Client: What is the target?

Consultant: It is a DUF3858 domain-containing protein from Pedobacter, possibly a single domain of it.

Target sequence: MENRKTYFAVPFCYNDEDEISYTLPKGYAVEFIPKDIDISSEFGTYSAKFTTKDNTIVYTRTQVMNNKKYAPEKYNEYVDFYKKIYQADKQKAVLTKVQ

Client: And where is its site? I am starting from a 70-residue minibinder.

Starting design: QERSRIALWSGLAAANDEEEFEEAKAELARALEANPDLTIDNFKSKSTRPRRARFKRLLRRLIRRLRRRR

In silico complex, binder last:
């Protein structure tokens, strides 16, 4: 646990927007698609999802960080918000070979 | 190592520094090498952070080059 004693700031509102479209290899099908993730907090928002259509998987990800100063008591919540995003970014869709 | 499965990582788009970027490139290369028929048809990515924006542009160039070779 960190004890922060001063205000901290996210110096700029920043946005990441990503879309990746994969075409499945011949003979492969979707085995697992992670559930949609939506995280909302006073520090920002995060959204990530995998969607499927035919032989295509589309991953979309959006992260918005608010440009605000926060009281030092909020620091642990801010760290927890980032930890959730870090874990969400490790998710995987899984394909398996079909006979 | 399950040869019958392919994992598609969400983290490919999330690189924040050079080390994470090199890791993402290596994982992409391994996936494409192991699965010649796997393709990335589209990669749209924007970031207001200069380093991430640079990484995303480099990844787009790599993906475009790999599609031409296939």
């Amino acid at each position: 646990m960190e004890n922060r004693k001063t205000y901290f700031a996210v110096p700029f509102c920043y946005n990441d927007e990503d879309e990746i479209s994969y075409t499945l290899p011949k003979g492969y099908a979707v085995e697992f698609i992670p559930k949609d993730i939506d995280i909302s907090s006073e520090f920002g928002t995060y959204s990530a999802k995998f969607t499927t259509k035919d032989n295509t998987i589309v991953y979309t990800r959006t992260q918005v960080m608010n440009n605000k100063k926060y009281a030092p008591e909020k620091y642990n919540e801010y760290v927890d918000f980032y930890k959730k995003i870090y874990q969400a970014d490790k998710q995987k869709a899984v394909l398996t070979k079909v006979q | 190592q399950e040869r019958s499965r392919i994992a598609l990582w969400s983290g490919l788009a999330a690189a924040n520094d050079e080390e994470e970027f090199e890791e993402a490139k290596a994982e992409l290369a391994r996936a494409l090498e192991a699965n010649p028929d796997l393709t990335i048809d589209n990669f749209k990515s924007k970031s207001t952070r200069p380093r991430r924006a640079r990484f995303k542009r480099l990844l787009r160039r790599l993906i475009r080059r790999l599609r031409r070779r296939r």

Consultant: The site is mostly strands, with some loops and part of a helix. Two binder strands run alongside it, one near target residues 91 to 97 and the other near 15 to 23. All structures and outcomes here are computed, and no binder has been made or measured.

Client: What happens with binder Asp37 to Glu, Ile40 to Glu and Asn42 to Arg?

Consultant: The modelled interface deteriorates, so the starting design remains the running best. Originally, loop residue Asp37 touches target Pro25, while in the second strand Ile40 lies against target Tyr22 and Asn42 hydrogen bonds to target Glu19 and Ser21. The variant cannot be placed reliably. Putting a charge at a hydrophobic contact may be costly, but no replacement is isolated.

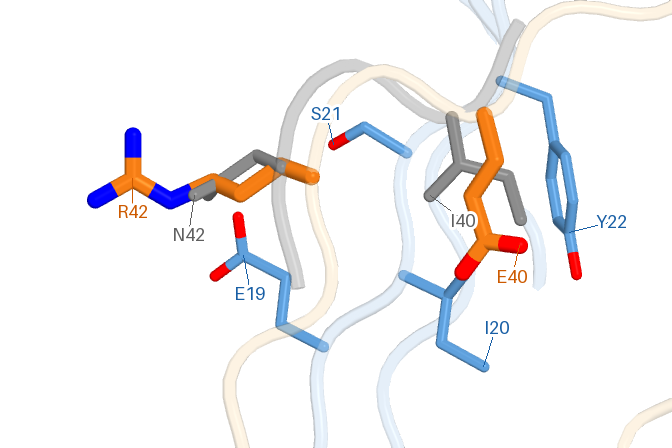
Binder Asn42 to Arg and Ile40 to Glu near target Glu19, Ile20, Ser21 and Tyr22, with old side chains gray, new ones orange and target residues blue. Only one of the repeated predictions is pictured each time, with dashes for its possible hydrogen bonds; the text goes by what most predictions agree on, which may be fewer bonds.

Client: What about Asn42 to Lys alone?

Consultant: This is predicted to stabilize the complex, and it becomes the running best. Lysine keeps the backbone hydrogen bond to target Ser21. Where asparagine hydrogen bonds to target Glu19, lysine lies along that residue and forms a salt bridge. Charge pairing probably helps, though the earlier variant with arginine here shows that a positive charge is no guarantee.

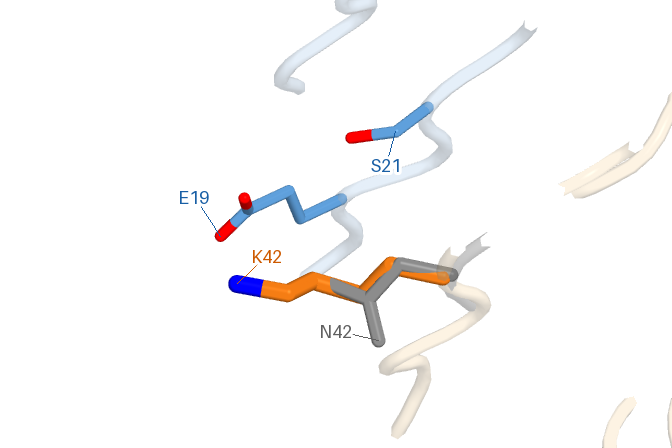
Binder Asn42 to Lys beside target Glu19 and Ser21.

Client: How does Leu8 to Phe fare?

Consultant: The modelled interface deteriorates sharply. Leu8, in the first strand, nestles among target Tyr22, Ile57 and Leu95, with its backbone bonded to target Ala93. With phenylalanine, no dependable binding arrangement emerges. Both side chains are hydrophobic, so the larger, rigid ring probably fits this space poorly. Leucine stays.

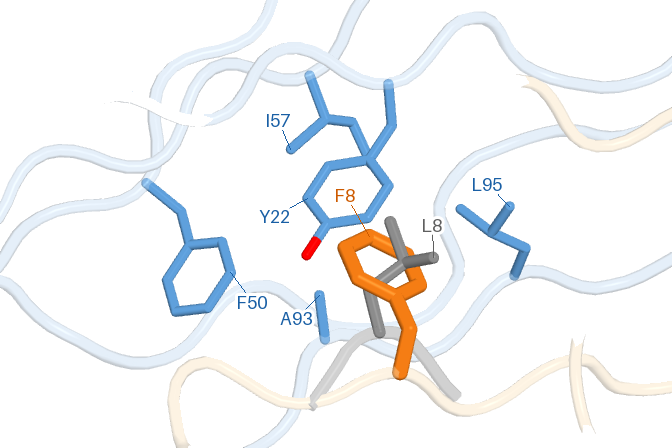
Binder Leu8 to Phe among target Tyr22, Phe50, Ile57 and Leu95.

Client: Take Leu12 to Trp, Leu38 to Tyr and Lys56 to Asp together.

Consultant: They are predicted to destabilize the complex greatly and are dropped. In the running best, loop residue Leu12 touches target Ile20, loop residue Leu38 meets target Tyr22 and Pro25, and Lys56 in the second helix pairs with target Asp18. The variant's position is too uncertain to read contacts. Crowding by the rings or repulsion between aspartates could each contribute.

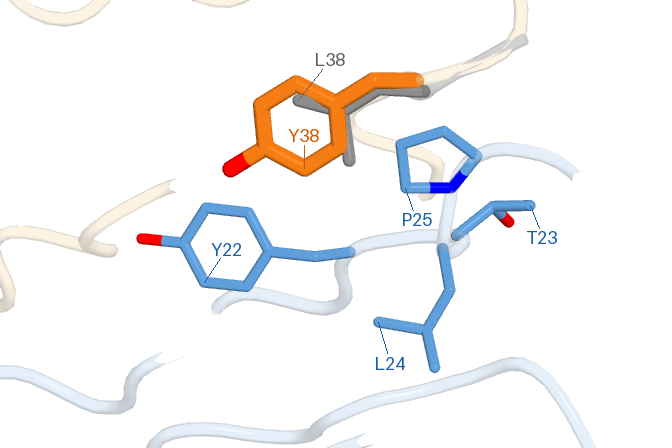
Binder Leu38 to Tyr near target Tyr22 and Pro25.

Client: And Ser45 to Gly?

Consultant: The modelled interface deteriorates, so serine stays. This second-strand residue hydrogen bonds to target Asp18, whereas glycine only grazes target Glu17 and Asp18. Binder Lys46 also loses its side-chain packing with target Glu17, although binder Leu8 gains contact with target Ala93. Having no side chain, glycine may leave a gap and loosen the strand.

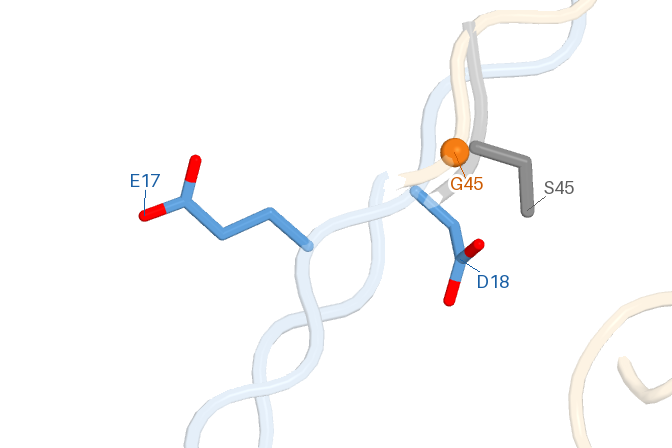
Binder Ser45 to Gly beside target Glu17 and Asp18.

Client: What does Lys46 to Ser do next door?

Consultant: It is predicted to stabilize the complex and joins the running best. Lysine lies against target Glu17, forms a salt bridge with it and bonds to its backbone. Serine retains only the backbone bond. The contacts do not explain the gain, but they suggest this salt bridge is dispensable.

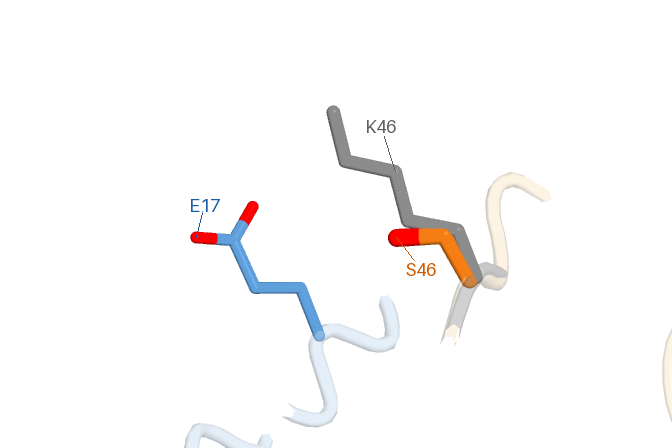
Binder Lys46 to Ser beside target Glu17.

Client: How about Ser10 to Ala with Arg49 to Asn?

Consultant: The modelled interface improves, and both loop replacements are carried forward. Ala10 gives up serine's side-chain hydrogen bond to the backbone of target Gln91. It keeps its own backbone bonds and its contacts with target Phe50, Tyr59 and Asp89, and a methyl group may suit those aromatic neighbours. Arg49 touches target Phe12 and Tyr14, while Asn49 reaches only Tyr14.

Elsewhere, binder Asn16 gains a hydrogen bond to target Tyr82, binder Arg52 meets target Tyr14, and binder Lys56 pairs with target Asp16. The credit cannot be divided between the replacements.

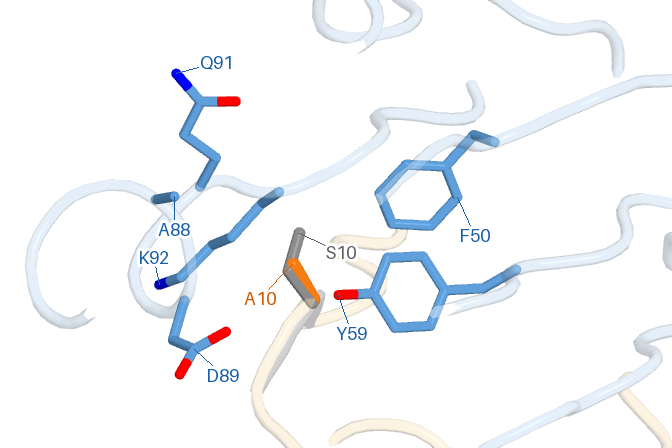
Binder Ser10 to Ala among target Phe50, Tyr59, Asp89 and Gln91.

Client: What comes of Arg3 to Phe, Glu20 to Gln and Phe43 to Arg?

Consultant: Together they are predicted to destabilize the complex, so none is kept. Arg3 in a loop and Glu20 in the first helix only skim the target, and their replacements make no lasting contact. In the second strand, Phe43 rests against target Ile20. Arginine trades that for a salt bridge and backbone bond with target Glu19 and a hydrogen bond to target Ser21. Binder Ala10 also loses its bond to target Tyr59. The new polar contacts may not repay the lost hydrophobic one, though the cause is not isolated.

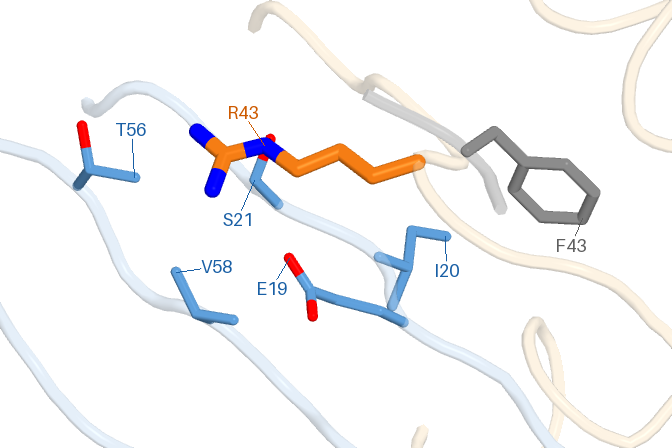
Binder Phe43 to Arg near target Glu19, Ile20 and Ser21.

Client: And Asp37 to Val with Phe43 to Tyr?

Consultant: Here the modelled interface deteriorates severely, and the running best is unchanged. Val37 touches target Pro25 as aspartate does. Tyr43 keeps the contact with target Ile20 and adds a hydrogen bond to target Asp18. Despite some gains elsewhere, binder Arg5 and Ile6 lose their packing with target Glu31 and Pro25, respectively. Accommodating the hydroxyl might shift the binder, but valine could also contribute.

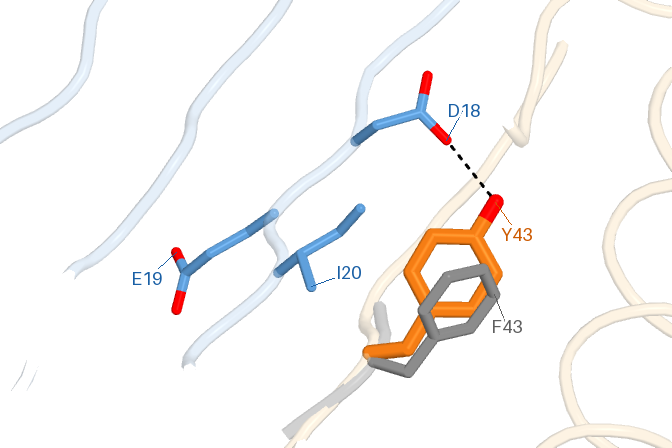
Binder Phe43 to Tyr beside target Asp18 and Ile20.

Client: What about Glu2 to Tyr and Arg5 to His?

Consultant: The modelled interface is about the same, so neither is adopted. Near the binder's start, Glu2 only brushes target Lys97, and tyrosine finds no stable partner. In the first strand, His5 keeps arginine's contact with target Val94 and exchanges its salt bridge with target Glu31 for a hydrogen bond. A polar partner may be enough there.

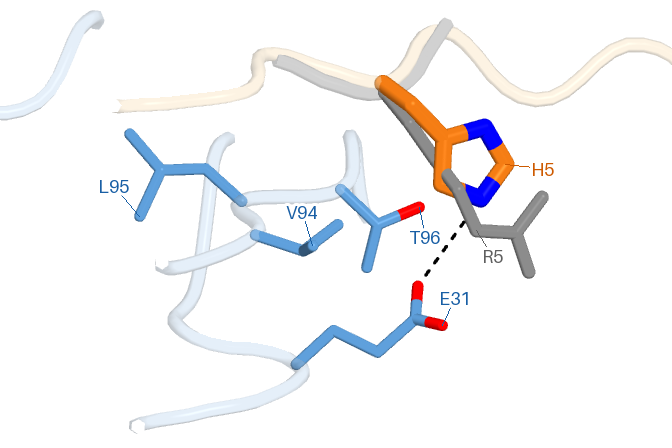
Binder Arg5 to His near target Glu31 and Val94.

Client: Does Lys44 to Leu matter?

Consultant: It is predicted to leave stability essentially unchanged, and lysine stays. Either residue joins the second strand to target Glu19 through a backbone hydrogen bond, which probably explains why such different side chains fare alike.

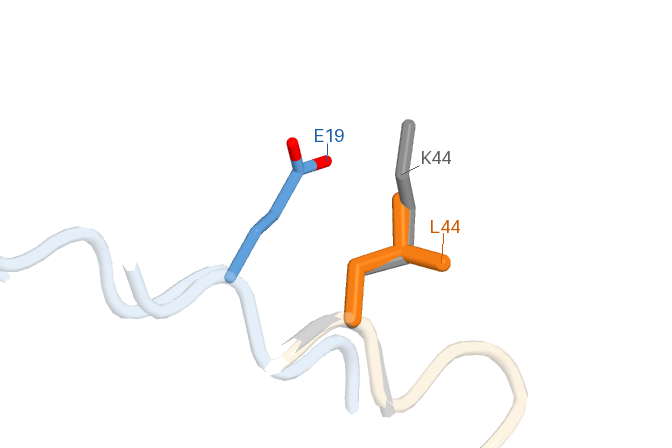
Binder Lys44 to Leu beside target Glu19.

Client: Suppose Phe43 to Tyr comes with Arg52 to His.

Consultant: That pair is predicted to destabilize the complex strongly and is set aside. Tyr43 again keeps target Ile20 and bonds to target Asp18. In the second helix, His52 stays against target Tyr14 and escapes the like charge of target Arg61, but the salt bridge to target Asp16 becomes a hydrogen bond. Binder Arg5 and Ile6 lose the same packing as before. That repeated pattern casts suspicion on Tyr43, although it never appears alone.

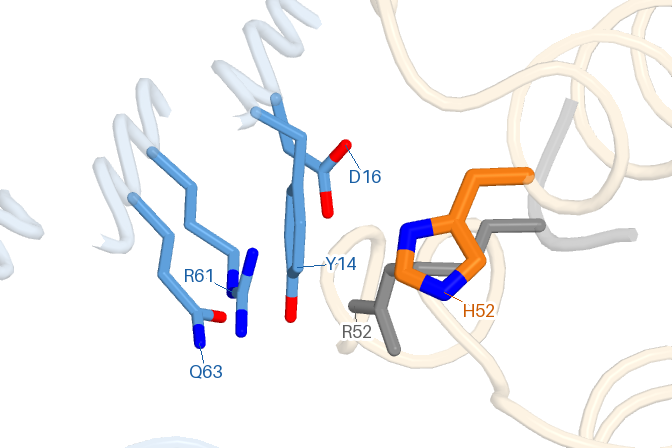
Binder Arg52 to His near target Tyr14, Asp16 and Arg61.

Client: How do Ser4 to Leu and Thr39 to Glu compare?

Consultant: The modelled interface holds about level, and neither is kept. Just before the first strand, Leu4 retains serine's backbone bond to target Lys97, while adding side-chain contact there and a backbone bond to target Thr96. In the second strand, Glu39 preserves threonine's backbone bond to target Thr23. Both positions appear to work mainly through the backbone.

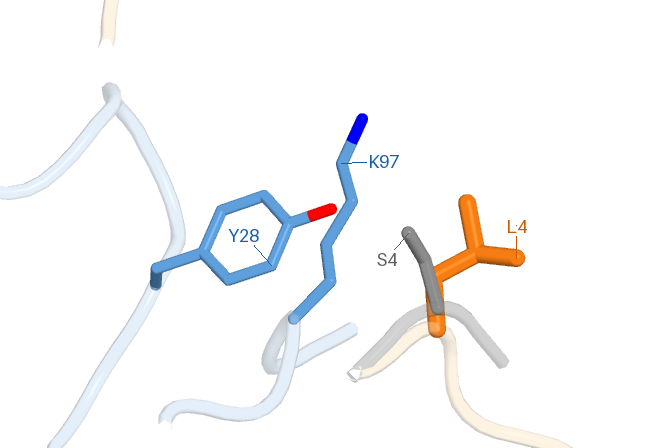
Binder Ser4 to Leu near target Tyr28 and Lys97.

Client: And Asp37 to Gly alone?

Consultant: Little change in stability is predicted, so aspartate remains. It rests against target Pro25, whereas glycine makes only glancing contact with target residues 23 to 25. Binder Leu8 picks up contact with target Ile57. The aspartate seems to contribute little, which hints that the earlier variants replacing it suffer from something other than its absence.

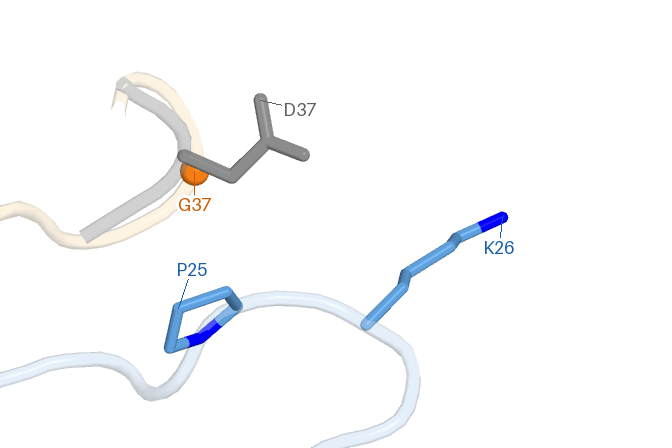
Binder Asp37 to Gly near target Pro25 and Lys26.

Client: What follows from Ala7 to Arg, Asn35 to Asp and Ser45 to Ala?

Consultant: The modelled interface improves, making this the running best. In the first strand, Arg7 touches target Lys92 as alanine does. Loop residue Asp35 keeps asparagine's hydrogen bond to target Tyr28 and now also nestles against that ring and target Pro25. Ala45 exchanges the hydrogen bond to target Asp18 for simple packing. Binder Glu27 gains a salt bridge with target Lys92, while binder Asn16 loses its bond to target Tyr82.

No replacement can take sole credit. Still, alanine's presence here suggests that glycine's drawback at 45 is flexibility or lost bulk more than the missing hydroxyl.

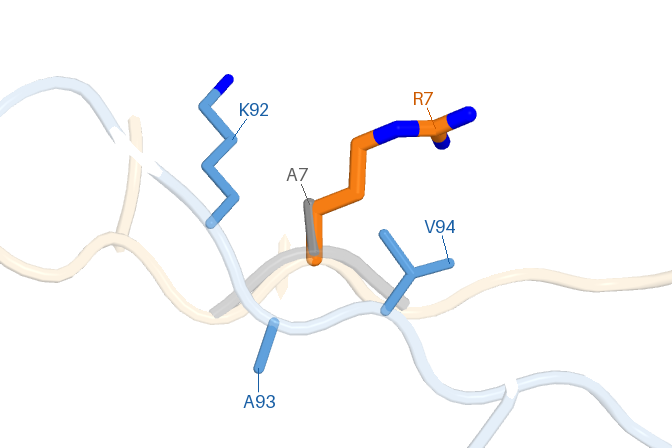
Binder Ala7 to Arg beside target Lys92, Ala93 and Val94.

Client: What about Glu23 to Lys?

Consultant: The modelled interface hardly changes, and glutamate stays. From the first helix, it forms a salt bridge with target Lys90, while lysine has no consistent target contact. The pairing seems to add little, perhaps because water competes for both charges.

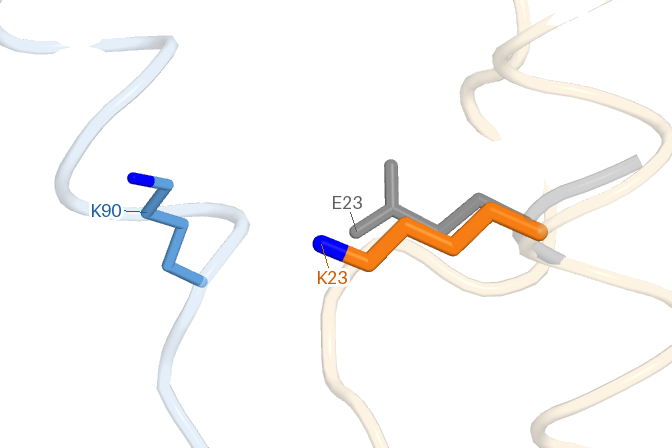
Binder Glu23 to Lys near target Lys90.

Client: And Trp9 to Asp with Ser47 to Arg?

Consultant: These are predicted to destabilize the complex markedly, and both are rejected. Trp9, in the first strand, lies against target Lys90 and Lys92 and hydrogen bonds to the backbone of target Asp89. Ser47, in the second, bonds to target Asp16. The variant has no trustworthy placement, although both new charges look complementary to their neighbours. Losing the broad ring is a plausible cause, but arginine may also fit poorly.

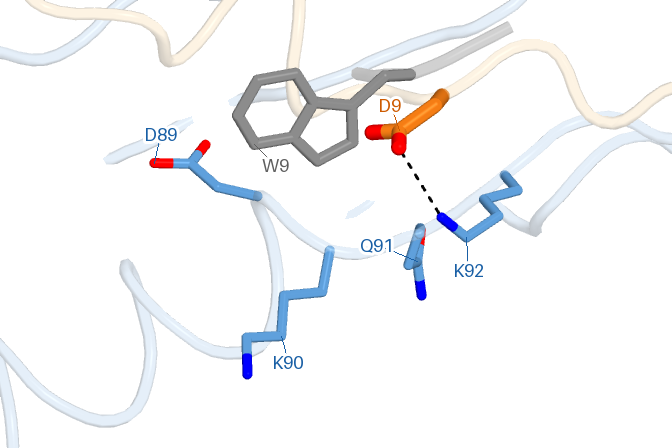
Binder Trp9 to Asp near target Asp89, Lys90 and Lys92.

Client: Which design comes out best overall?

Consultant: The one carrying Ala7 to Arg, Ser10 to Ala, Asn35 to Asp, Asn42 to Lys, Ser45 to Ala, Lys46 to Ser and Arg49 to Asn. Its modelled interface improves greatly over the start and is predicted with confidence.

Final design: QERSRIRLWAGLAAANDEEEFEEAKAELARALEADPDLTIDKFKASSTNPRRARFKRLLRRLIRRLRRRR

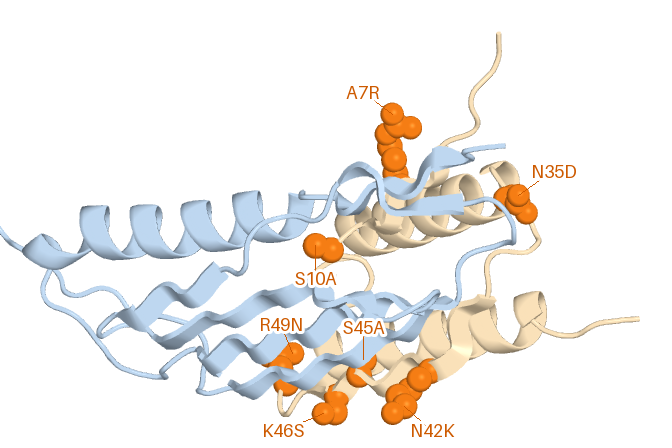
The whole final complex, with the target pale blue, the binder pale orange and side chains that differ from the start as orange spheres.

Client: So what does this target want from a binder?

Consultant: The predictions favor two strands bonded backbone to backbone with the target, supported by closely fitting hydrophobic side chains. Binder position 8 prefers leucine to phenylalanine against target Tyr22 and Leu95. The best design also keeps Leu12 and Phe43 on target Ile20, Leu38 and Ile40 on target Tyr22, and Trp9 between target Lys90 and Lys92, though evidence for these comes only from combined replacements.

They favor lysine at binder position 42 opposite target Glu19, and serine at 46. Small side chains appear to suit 10 and 45, while 4, 5, 23, 39 and 44 tolerate the alternatives tried. They argue against glycine at 45 and, less certainly, against enlarging the contacting leucines, putting tyrosine at 43, or trading hydrophobic contacts for charges.